# How a nanobody meets an acidic helix: PqqD family protein from Mucilaginibacter

The nanobody covers a patch where a strand and its following loop, partly greasy, lie beside helices carrying several acidic side chains. The target is a PqqD family protein from Mucilaginibacter, and the sequence shown may be one domain of it. Every structure and outcome below was computed: a prediction model judged how well each altered sequence should hold the interface, and nothing was measured.

Target sequence: MTHLNLPKKVKISDNVLFQQINNECVLLDMDSEQYFGLNDVGARIWQILSEDGDTEKALLQLLAEYETDETTLRTDFVNLLTELGNEKLIVIEN

Starting nanobody: QVQLQESGGGLVQAGGSLRLSCAASGGTGRIRLMGWFRQAPGKEREFVAASRLSTGSTYYADSVRGRFTISRDNAKNTVYLEMNSLKPEDTAVYYCAASTILGSYGRIERDYDFWGQGTQVTVSS

Co-folded model of the target and the binder:
């Protein structure tokens, strides 16, 4: 049985700006002055979570928007959340 | 800045095995994903396999699933592609690629910002 470690809720960290430049999406952490690149799906995930940090609701919305299987999308979503958390761009709330 | 160097390519008989290596240098702390693509003569470059460094997740193209295994030596910033049960259809130039993009899905070329020069794999029948 696959165990997925999806947190229940996340919060976008203060002072992180989202920018879209020439079809490239970046986050700017104004505290560290670091830029972080996102692809199109990652940018969409950021936008969804910025409005509502409930991860199960976000996953359901993404499944409705993208033609991919749930296992693949869940894995990719968890990967992004892990990397965002490691960079302190989000706060994991369980 | 990130530099990738492939090795391990060559000529092998159908049914045989080969192991490719890719060593990363320069700025390697920002690498989130390393993977392999291949390009056969007259065809577009296609995804083969990738490994996410943050979570250990692995991805495979359907054509190689069960025959190829991607792995990593964390201490050496090196990724490997173990290729078993090789077929003539696996003949291609194999490219190592790396991504610094957060949460990239790793199955498309656009998600990779650094590329090696490629190594030839030829599978004779």
């Amino acid at each position: 049985m696959t165990h997925l470690n999806l947190p229940k809720k996340v919060k976008i960290s203060d002072n992180v700006l989202f920018q879209q430049i020439n079809n490239e999406c970046v986050l700017l952490d104004m505290d560290s002055e670091q830029y972080f690149g996102l692809n199109d799906v990652g940018a969409r995930i950021w936008q969804i979570l910025s409005e509502d940090g409930d991860t199960e609701k976000a996953l359901l919305q993404l499944l409705a928007e993208y033609e991919t299987d749930e296992t693949t999308l869940r894995t990719d979503f968890v990967n992004l959340l892990t990397e965002l958390g490691n960079e302190k761009l989000i706060v994991i709330e369980n | 800045q990130v530099q990738l160097q492939e090795s391990g390519g060559g000529l092998v008989q159908a049914g045989g095995s080969l192991r490719l290596s890719c060593a990363a240098s320069g700025g390697t702390g920002r690498i989130r994903l390393m993977g392999w693509f291949r390009q056969a003569p007259g065809k577009e470059r296609e995804f083969v396999a990738a490994s996410r460094l943050s979570t250990g997740s692995t991805y495979y193209a359907d054509s190689v699933r069960g025959r190829f295994t991607i792995s990593r030596d964390n201490a050496k910033n090196t990724v490997y592609l173990e290729m078993n049960s090789l077929k003539p259809e696996d003949t291609a130039v194999y490219y190592c690629a790396a991504s610094t993009i957060l949460g990239s899905y790793g199955r498309i070329e656009r998600d990779y910002d650094f590329w090696g020069q490629g190594t030839q794999v030829t599978v004779s029948s």

Residues are numbered sequentially along each chain. In the starting model, CDR1 and CDR2 of the nanobody faced the target's helical residues Asn79, Glu83 and Glu87, while CDR3 ran along the strand and loop from Phe36 to Asn39. Each round tested a mutation against the incumbent, the best design so far.

## Round 1: Gly29Ser

Gly29Ser left predicted affinity essentially unchanged, so the starting design remained the incumbent. Position 29 is in CDR1 of the nanobody, and neither the original glycine nor the new serine made a steady contact with the target. A small polar side chain that does not reach the partner would be expected to matter little.

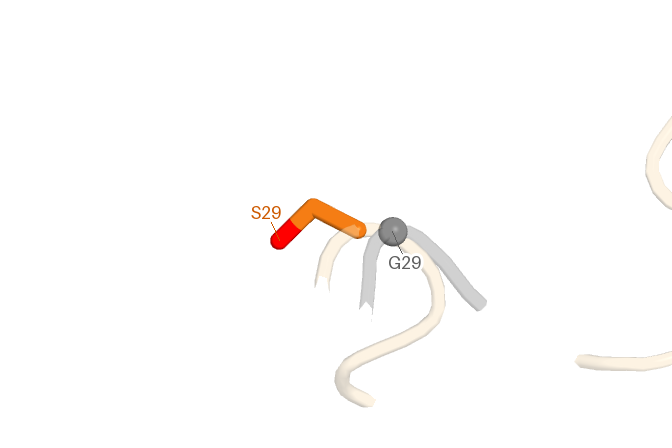
Gly29Ser, with the old side chain in gray and the new one in orange; no target residue is close enough to be drawn. The close-ups each come from a single predicted structure, whose polar contacts are dashed; the text follows the consensus of the predictions, so the two can differ.

## Round 2: Ser54Ile

With Ser54Ile, predicted affinity stayed about level and the mutation was not kept. Ser54, in CDR2, had been hydrogen-bonded to the target's Glu83. Isoleucine cannot make that bond with its side chain, and it rested against Asn86 instead. The new nonpolar contact may roughly have offset the lost polar one.

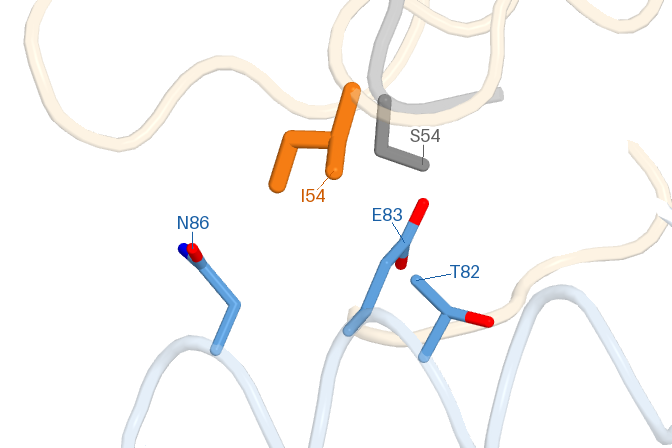
Ser54Ile near target residues Thr82, Glu83 and Asn86.

## Round 3: Ile101Gly

Predicted affinity fell sharply with Ile101Gly, and the incumbent stood. In CDR3, Ile101 had lain against Leu38 in the target's loop. The model could not place the glycine variant reliably, so its contacts cannot be read. Glycine has no side chain to offer Leu38, and the loss of that greasy contact probably contributed.

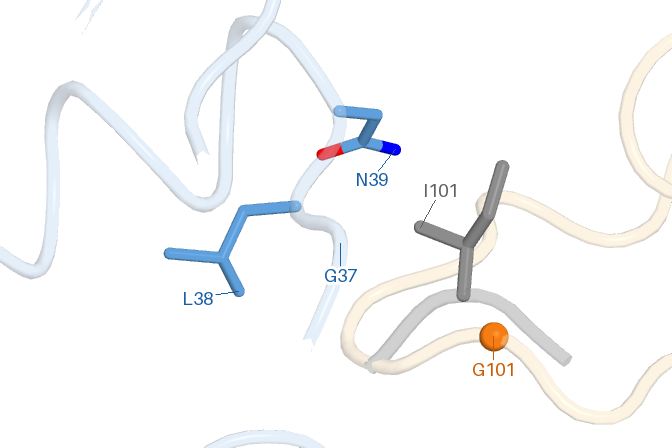
Ile101Gly near target residues Gly37, Leu38 and Asn39.

## Round 4: Arg52His

Arg52His made no real difference to predicted affinity, and arginine was retained. Arg52 of CDR2 had touched Asn79 and formed a salt bridge with Glu83. Histidine kept to the same pair of target residues, with a hydrogen bond to Glu83 in place of the salt bridge. Nearby, Ser54 lost its contact with Glu83, while the backbones of Leu102 and Gly103 gained hydrogen bonds to Asn39. Histidine's polar ring probably preserved enough of the original interaction.

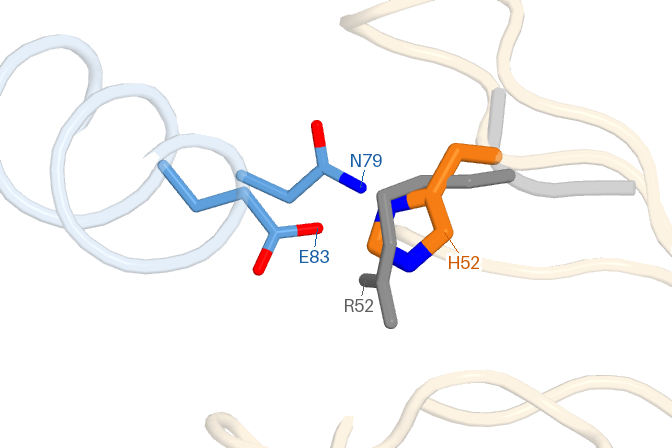
Arg52His near target residues Asn79 and Glu83.

## Round 5: Arg32His

Swapping in histidine by Arg32His was another neutral change in predicted affinity, and the incumbent did not move. Arg32, in CDR1, had rested on Glu83 and paired with Glu87 through a salt bridge. Histidine still reached Glu83 but no longer Glu87. That the loss cost so little suggests the salt bridge was not decisive here.

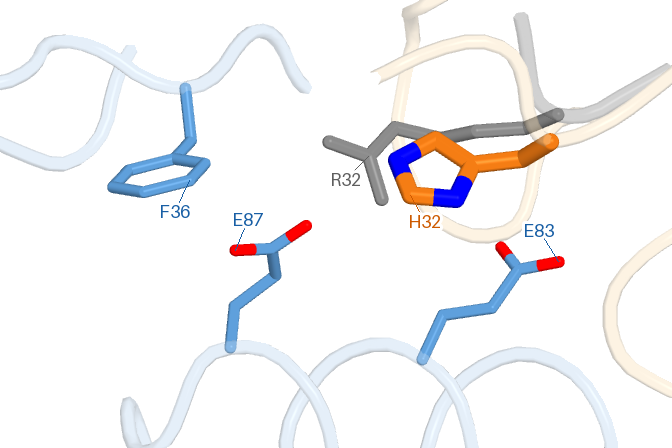
Arg32His near target residues Phe36, Glu83 and Glu87.

## Round 6: Gly103Thr

Gly103Thr lowered predicted affinity, and the glycine was kept. Gly103 sits in CDR3, where its backbone had been hydrogen-bonded to Glu83. The threonine variant had no dependable placement, so the fate of that bond is unknown. The added bulk of a side chain may have been hard to fit at this point.

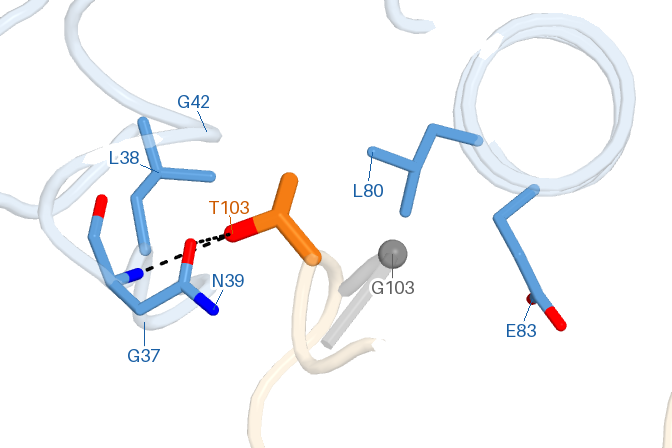
Gly103Thr near target residues Gly37, Leu38, Asn39, Gly42, Leu80 and Glu83.

## Round 7: Leu102Thr

For Leu102Thr, the model returned a steep fall in predicted affinity, and the mutation was dropped. Leu102 had been a centerpiece of CDR3, lying against Phe36, Leu38 and Glu83 while its backbone bonded to that of Gly37. No trustworthy arrangement emerged for threonine. Being smaller and more polar, it was probably a poor replacement beside Phe36 and Leu38.

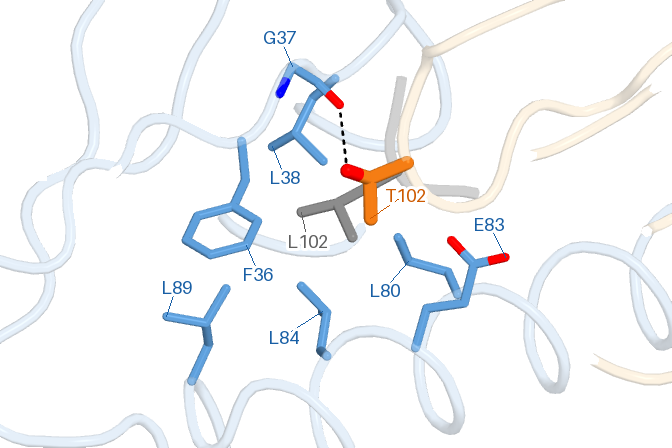
Leu102Thr near target residues Phe36, Gly37, Leu38, Leu80, Glu83, Leu84 and Leu89.

## Round 8: Ser104Arg

Ser104Arg also brought a large drop in predicted affinity, leaving the incumbent in place. Ser104, in CDR3, had only grazed the target's Asn39. The arginine variant could not be positioned with confidence, so the contacts do not show what failed. A long, charged side chain was possibly too much to accommodate there.

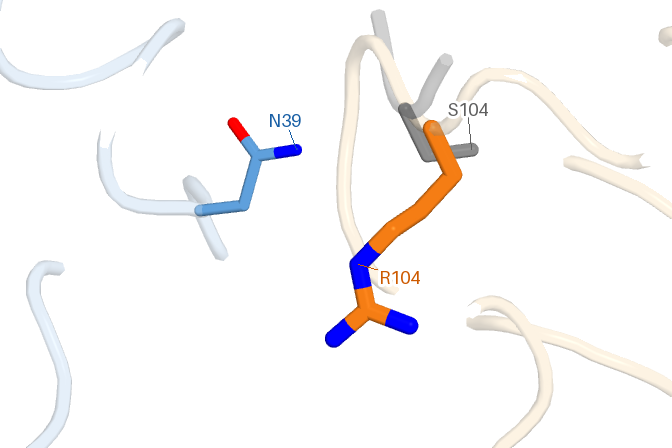
Ser104Arg near target residue Asn39.

## Round 9: Tyr59Thr

Predicted affinity held steady under Tyr59Thr, which was not carried forward. Tyr59, at the edge of CDR2, had hydrogen-bonded to Asn79. The shorter threonine made no steady contact, and Arg32 also drew away from Glu83. The level result suggests that the tyrosine's bond contributed little in this design.

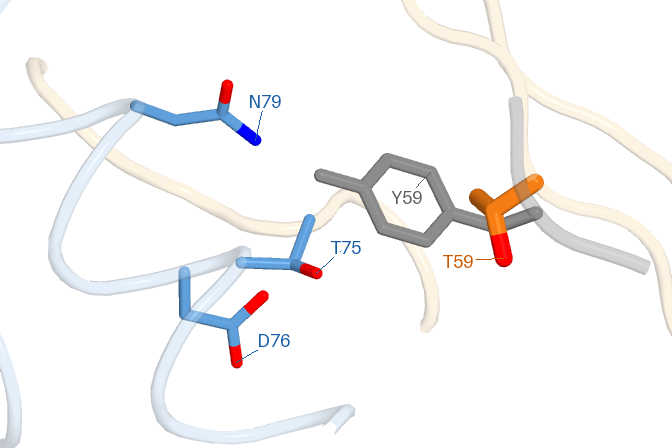
Tyr59Thr near target residues Thr75, Asp76 and Asn79.

## Round 10: Arg32Tyr

Arg32Tyr raised predicted affinity strongly and became the new incumbent. The arginine had touched Glu83 and held Glu87 by a salt bridge. Tyrosine lay against both glutamates and hydrogen-bonded to Glu87, while neighboring Arg30 came into contact with Glu87 as well. A likely reason is that tyrosine joins a broad aromatic surface to a polar hydroxyl, and leaves Arg30 to supply positive charge. Histidine, tried here earlier, had lost Glu87.

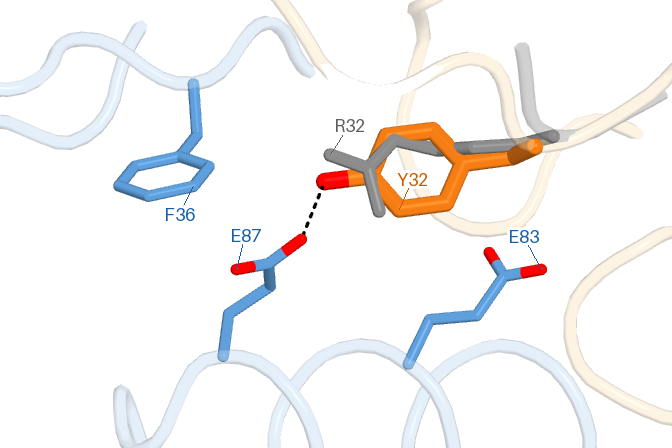
Arg32Tyr near target residues Phe36, Glu83 and Glu87.

## Round 11: Leu102Ala

On the Tyr32 background, Leu102Ala sent predicted affinity down sharply, and leucine stayed. Alanine kept the backbone hydrogen bond to Gly37 but gave up the side-chain contacts with Phe36, Leu38 and Glu83. Tyr32 also lost its contact with Glu87, and Tyr59 its bond to Asn79. Since the backbone bond survived, the missing bulk of leucine is the probable culprit, in keeping with the poor result for threonine.

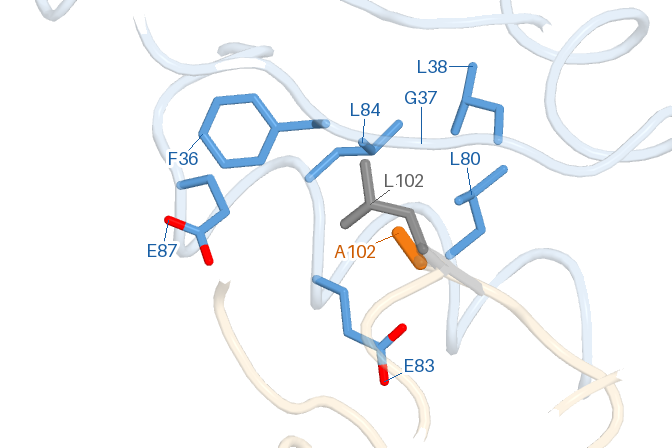
Leu102Ala near target residues Phe36, Gly37, Leu38, Leu80, Glu83, Leu84 and Glu87.

## Round 12: Ser54Ile

Tried again, now beside Tyr32, Ser54Ile increased predicted affinity and was carried forward. Serine's hydrogen bond to Glu83 went, but isoleucine now lay against both Glu83 and Asn86, where before it had reached only Asn86. Thr55 and Ser57 gained hydrogen bonds to Asn79, although the Gly103 backbone lost its bond to Glu83. The wider contact of the larger side chain may explain the gain, and the earlier neutral result shows that it depended on the surrounding design.

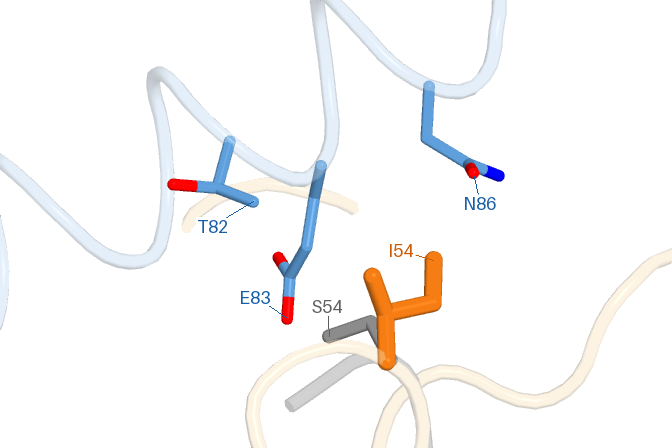
Ser54Ile, on the Tyr32 background, near target residues Thr82, Glu83 and Asn86.

## Round 13: Arg30Glu

Arg30Glu reduced predicted affinity, so the incumbent kept its arginine. Arg30, in CDR1, had formed a salt bridge with Glu87. The mutation set a negative side chain close to that same negative residue. Repulsion between like charges is the likely reason for the decline.

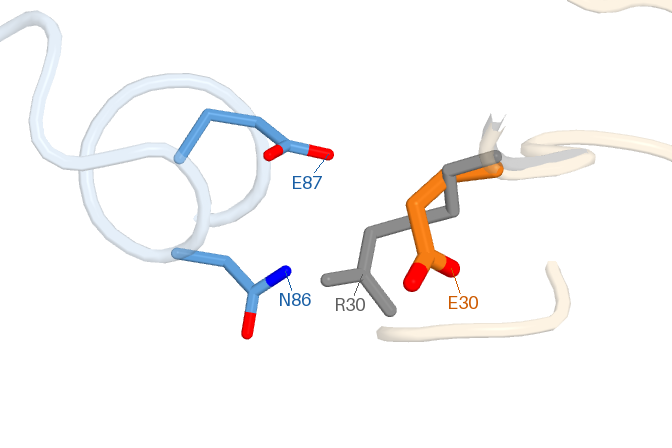
Arg30Glu near target residues Asn86 and Glu87.

## Round 14: Ser104Ile

Ser104Ile improved predicted affinity and replaced the incumbent. Where serine had only brushed Asn39, isoleucine settled among Val41, Ile45, Asp76 and Leu80, and its backbone hydrogen-bonded to Asn39. In exchange, Tyr32 lost its contact with Glu83, and the Gly103 backbone its bond to Asn39. A greasy side chain probably suits Val41, Ile45 and Leu80, whereas the charged arginine tried earlier at this position did not help.

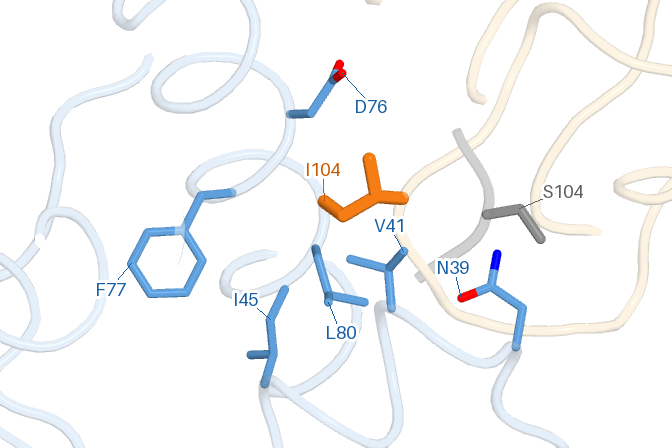
Ser104Ile near target residues Asn39, Val41, Ile45, Asp76, Phe77 and Leu80, with the old binder laid onto the new pose.

## Round 15: Tyr105Ser

No clear shift in predicted affinity followed Tyr105Ser, and the tyrosine remained. In the incumbent, Tyr105 of CDR3 made only marginal contact with Asn39 and Glu83. Serine was just as peripheral, near Asp76. Tyr32 regained Glu83, but Ile104 lost Leu80, so small gains and losses may have canceled out.

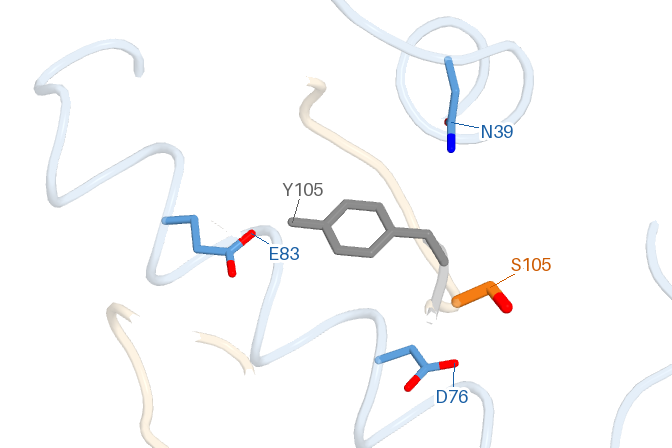
Tyr105Ser near target residues Asn39, Asp76 and Glu83.

## Round 16: Arg52Gln

Arg52Gln caused a severe loss of predicted affinity and was discarded. Arg52 had been in contact with Asn79 and in a salt bridge with Glu83. With glutamine, the whole nanobody was modelled in a different pose, and residue 52 merely skirted Asn39, Asp40 and Val41. Glutamine is polar but uncharged, so losing the attraction to Glu83 may have helped unseat the original arrangement. Histidine had kept its hold on Glu83, though in an earlier design.

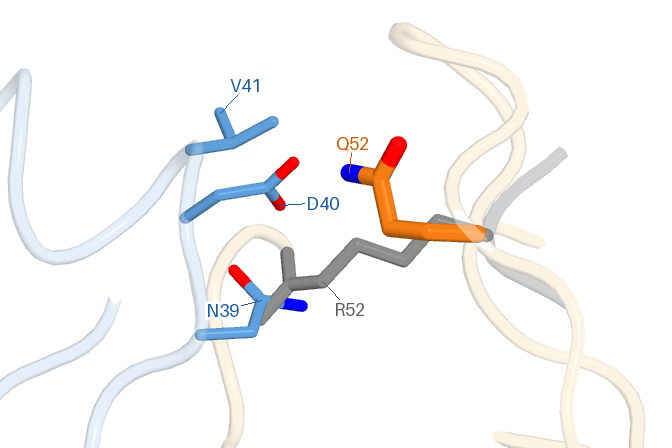
Arg52Gln near target residues Asn39, Asp40 and Val41, with the old binder laid onto the new pose.

## Round 17: Tyr105Gly

Tyr105Gly lifted predicted affinity and became the incumbent. The departing tyrosine had touched Asn39 and Glu83 only lightly, and glycine was similarly marginal beside Asp76. Tyr32 again recovered its contact with Glu83. Serine had brought that recovery too without a gain, so the contacts do not fully explain why glycine did better. One difference is that Ile104 was not seen to lose Leu80 this time.

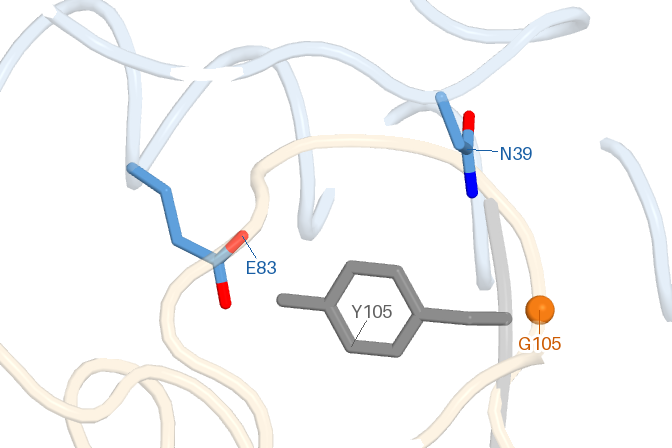
Tyr105Gly near target residues Asn39 and Glu83.

## Round 18: Arg30Thr

Arg30Thr produced almost no change in predicted affinity, and arginine was retained. Its salt bridge with Glu87 gave way to a hydrogen bond from threonine to the same residue. A polar, uncharged side chain therefore seemed adequate here, unlike the negatively charged glutamate.

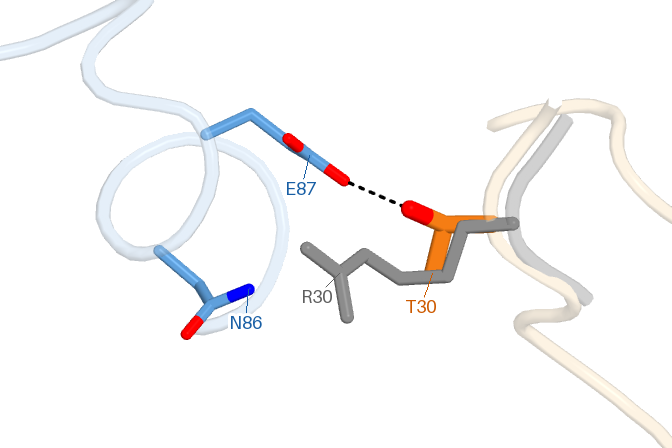
Arg30Thr near target residues Asn86 and Glu87.

## The resulting design and what this target wants

The best design overall was the incumbent from round 17, carrying Arg32Tyr + Ser54Ile + Ser104Ile + Tyr105Gly. Its predicted affinity was far above that of the start, and its modelled interface was confident. Whether it binds in reality is unknown.

Final nanobody: QVQLQESGGGLVQAGGSLRLSCAASGGTGRIYLMGWFRQAPGKEREFVAASRLITGSTYYADSVRGRFTISRDNAKNTVYLEMNSLKPEDTAVYYCAASTILGIGGRIERDYDFWGQGTQVTVSS

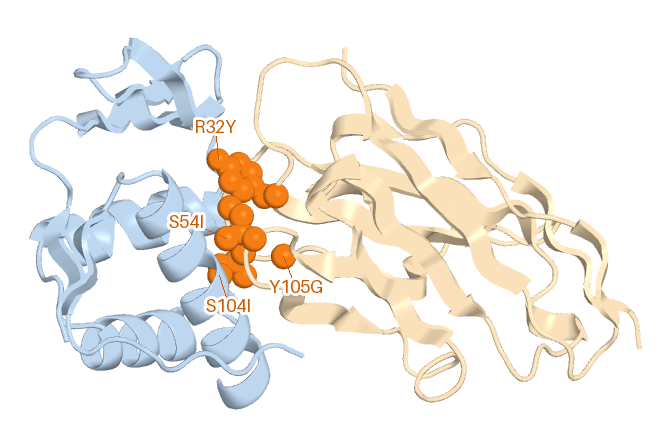
The whole final complex, with the target in pale blue, the binder in pale orange, and the side chains that differ from the start as orange spheres.

The predictions favor a binder that matches greasy side chains to the strand and loop, and polar or positive ones to the acidic helix. CDR3 carries the greasy part. Position 102 wants a large hydrophobic side chain: leucine reached Phe36, Leu80 and Glu83 in the final model, and both alanine and threonine were costly. Position 101 seems to need its isoleucine, although glycine was the only alternative tried. At 104, isoleucine fits the pocket lined by Val41, Ile45 and Leu80, and arginine is best avoided.

Against Glu83 and Glu87, tyrosine was the strongest choice at position 32, ahead of arginine and histidine. Position 30 tolerates arginine or threonine but not glutamate, which suggests keeping negative charge away from Glu87. At 52, arginine is the safest choice; histidine was tolerated early on, while glutamine in a later design was not. Isoleucine at 54 helped only once Tyr32 was present, so its value depends on context.

The glycine at 103 is best left alone, since threonine weakened the prediction. Glycine was also favored at 105, where serine merely matched tyrosine, for reasons that remain unclear. Changes at 29 and 59 had little effect in the starting design. Thr55 and Ser57, which hydrogen-bond to Asn79, and Arg107, which forms a salt bridge with Asp76, also belong to the final modelled interface, but they were never varied, so their importance is untested.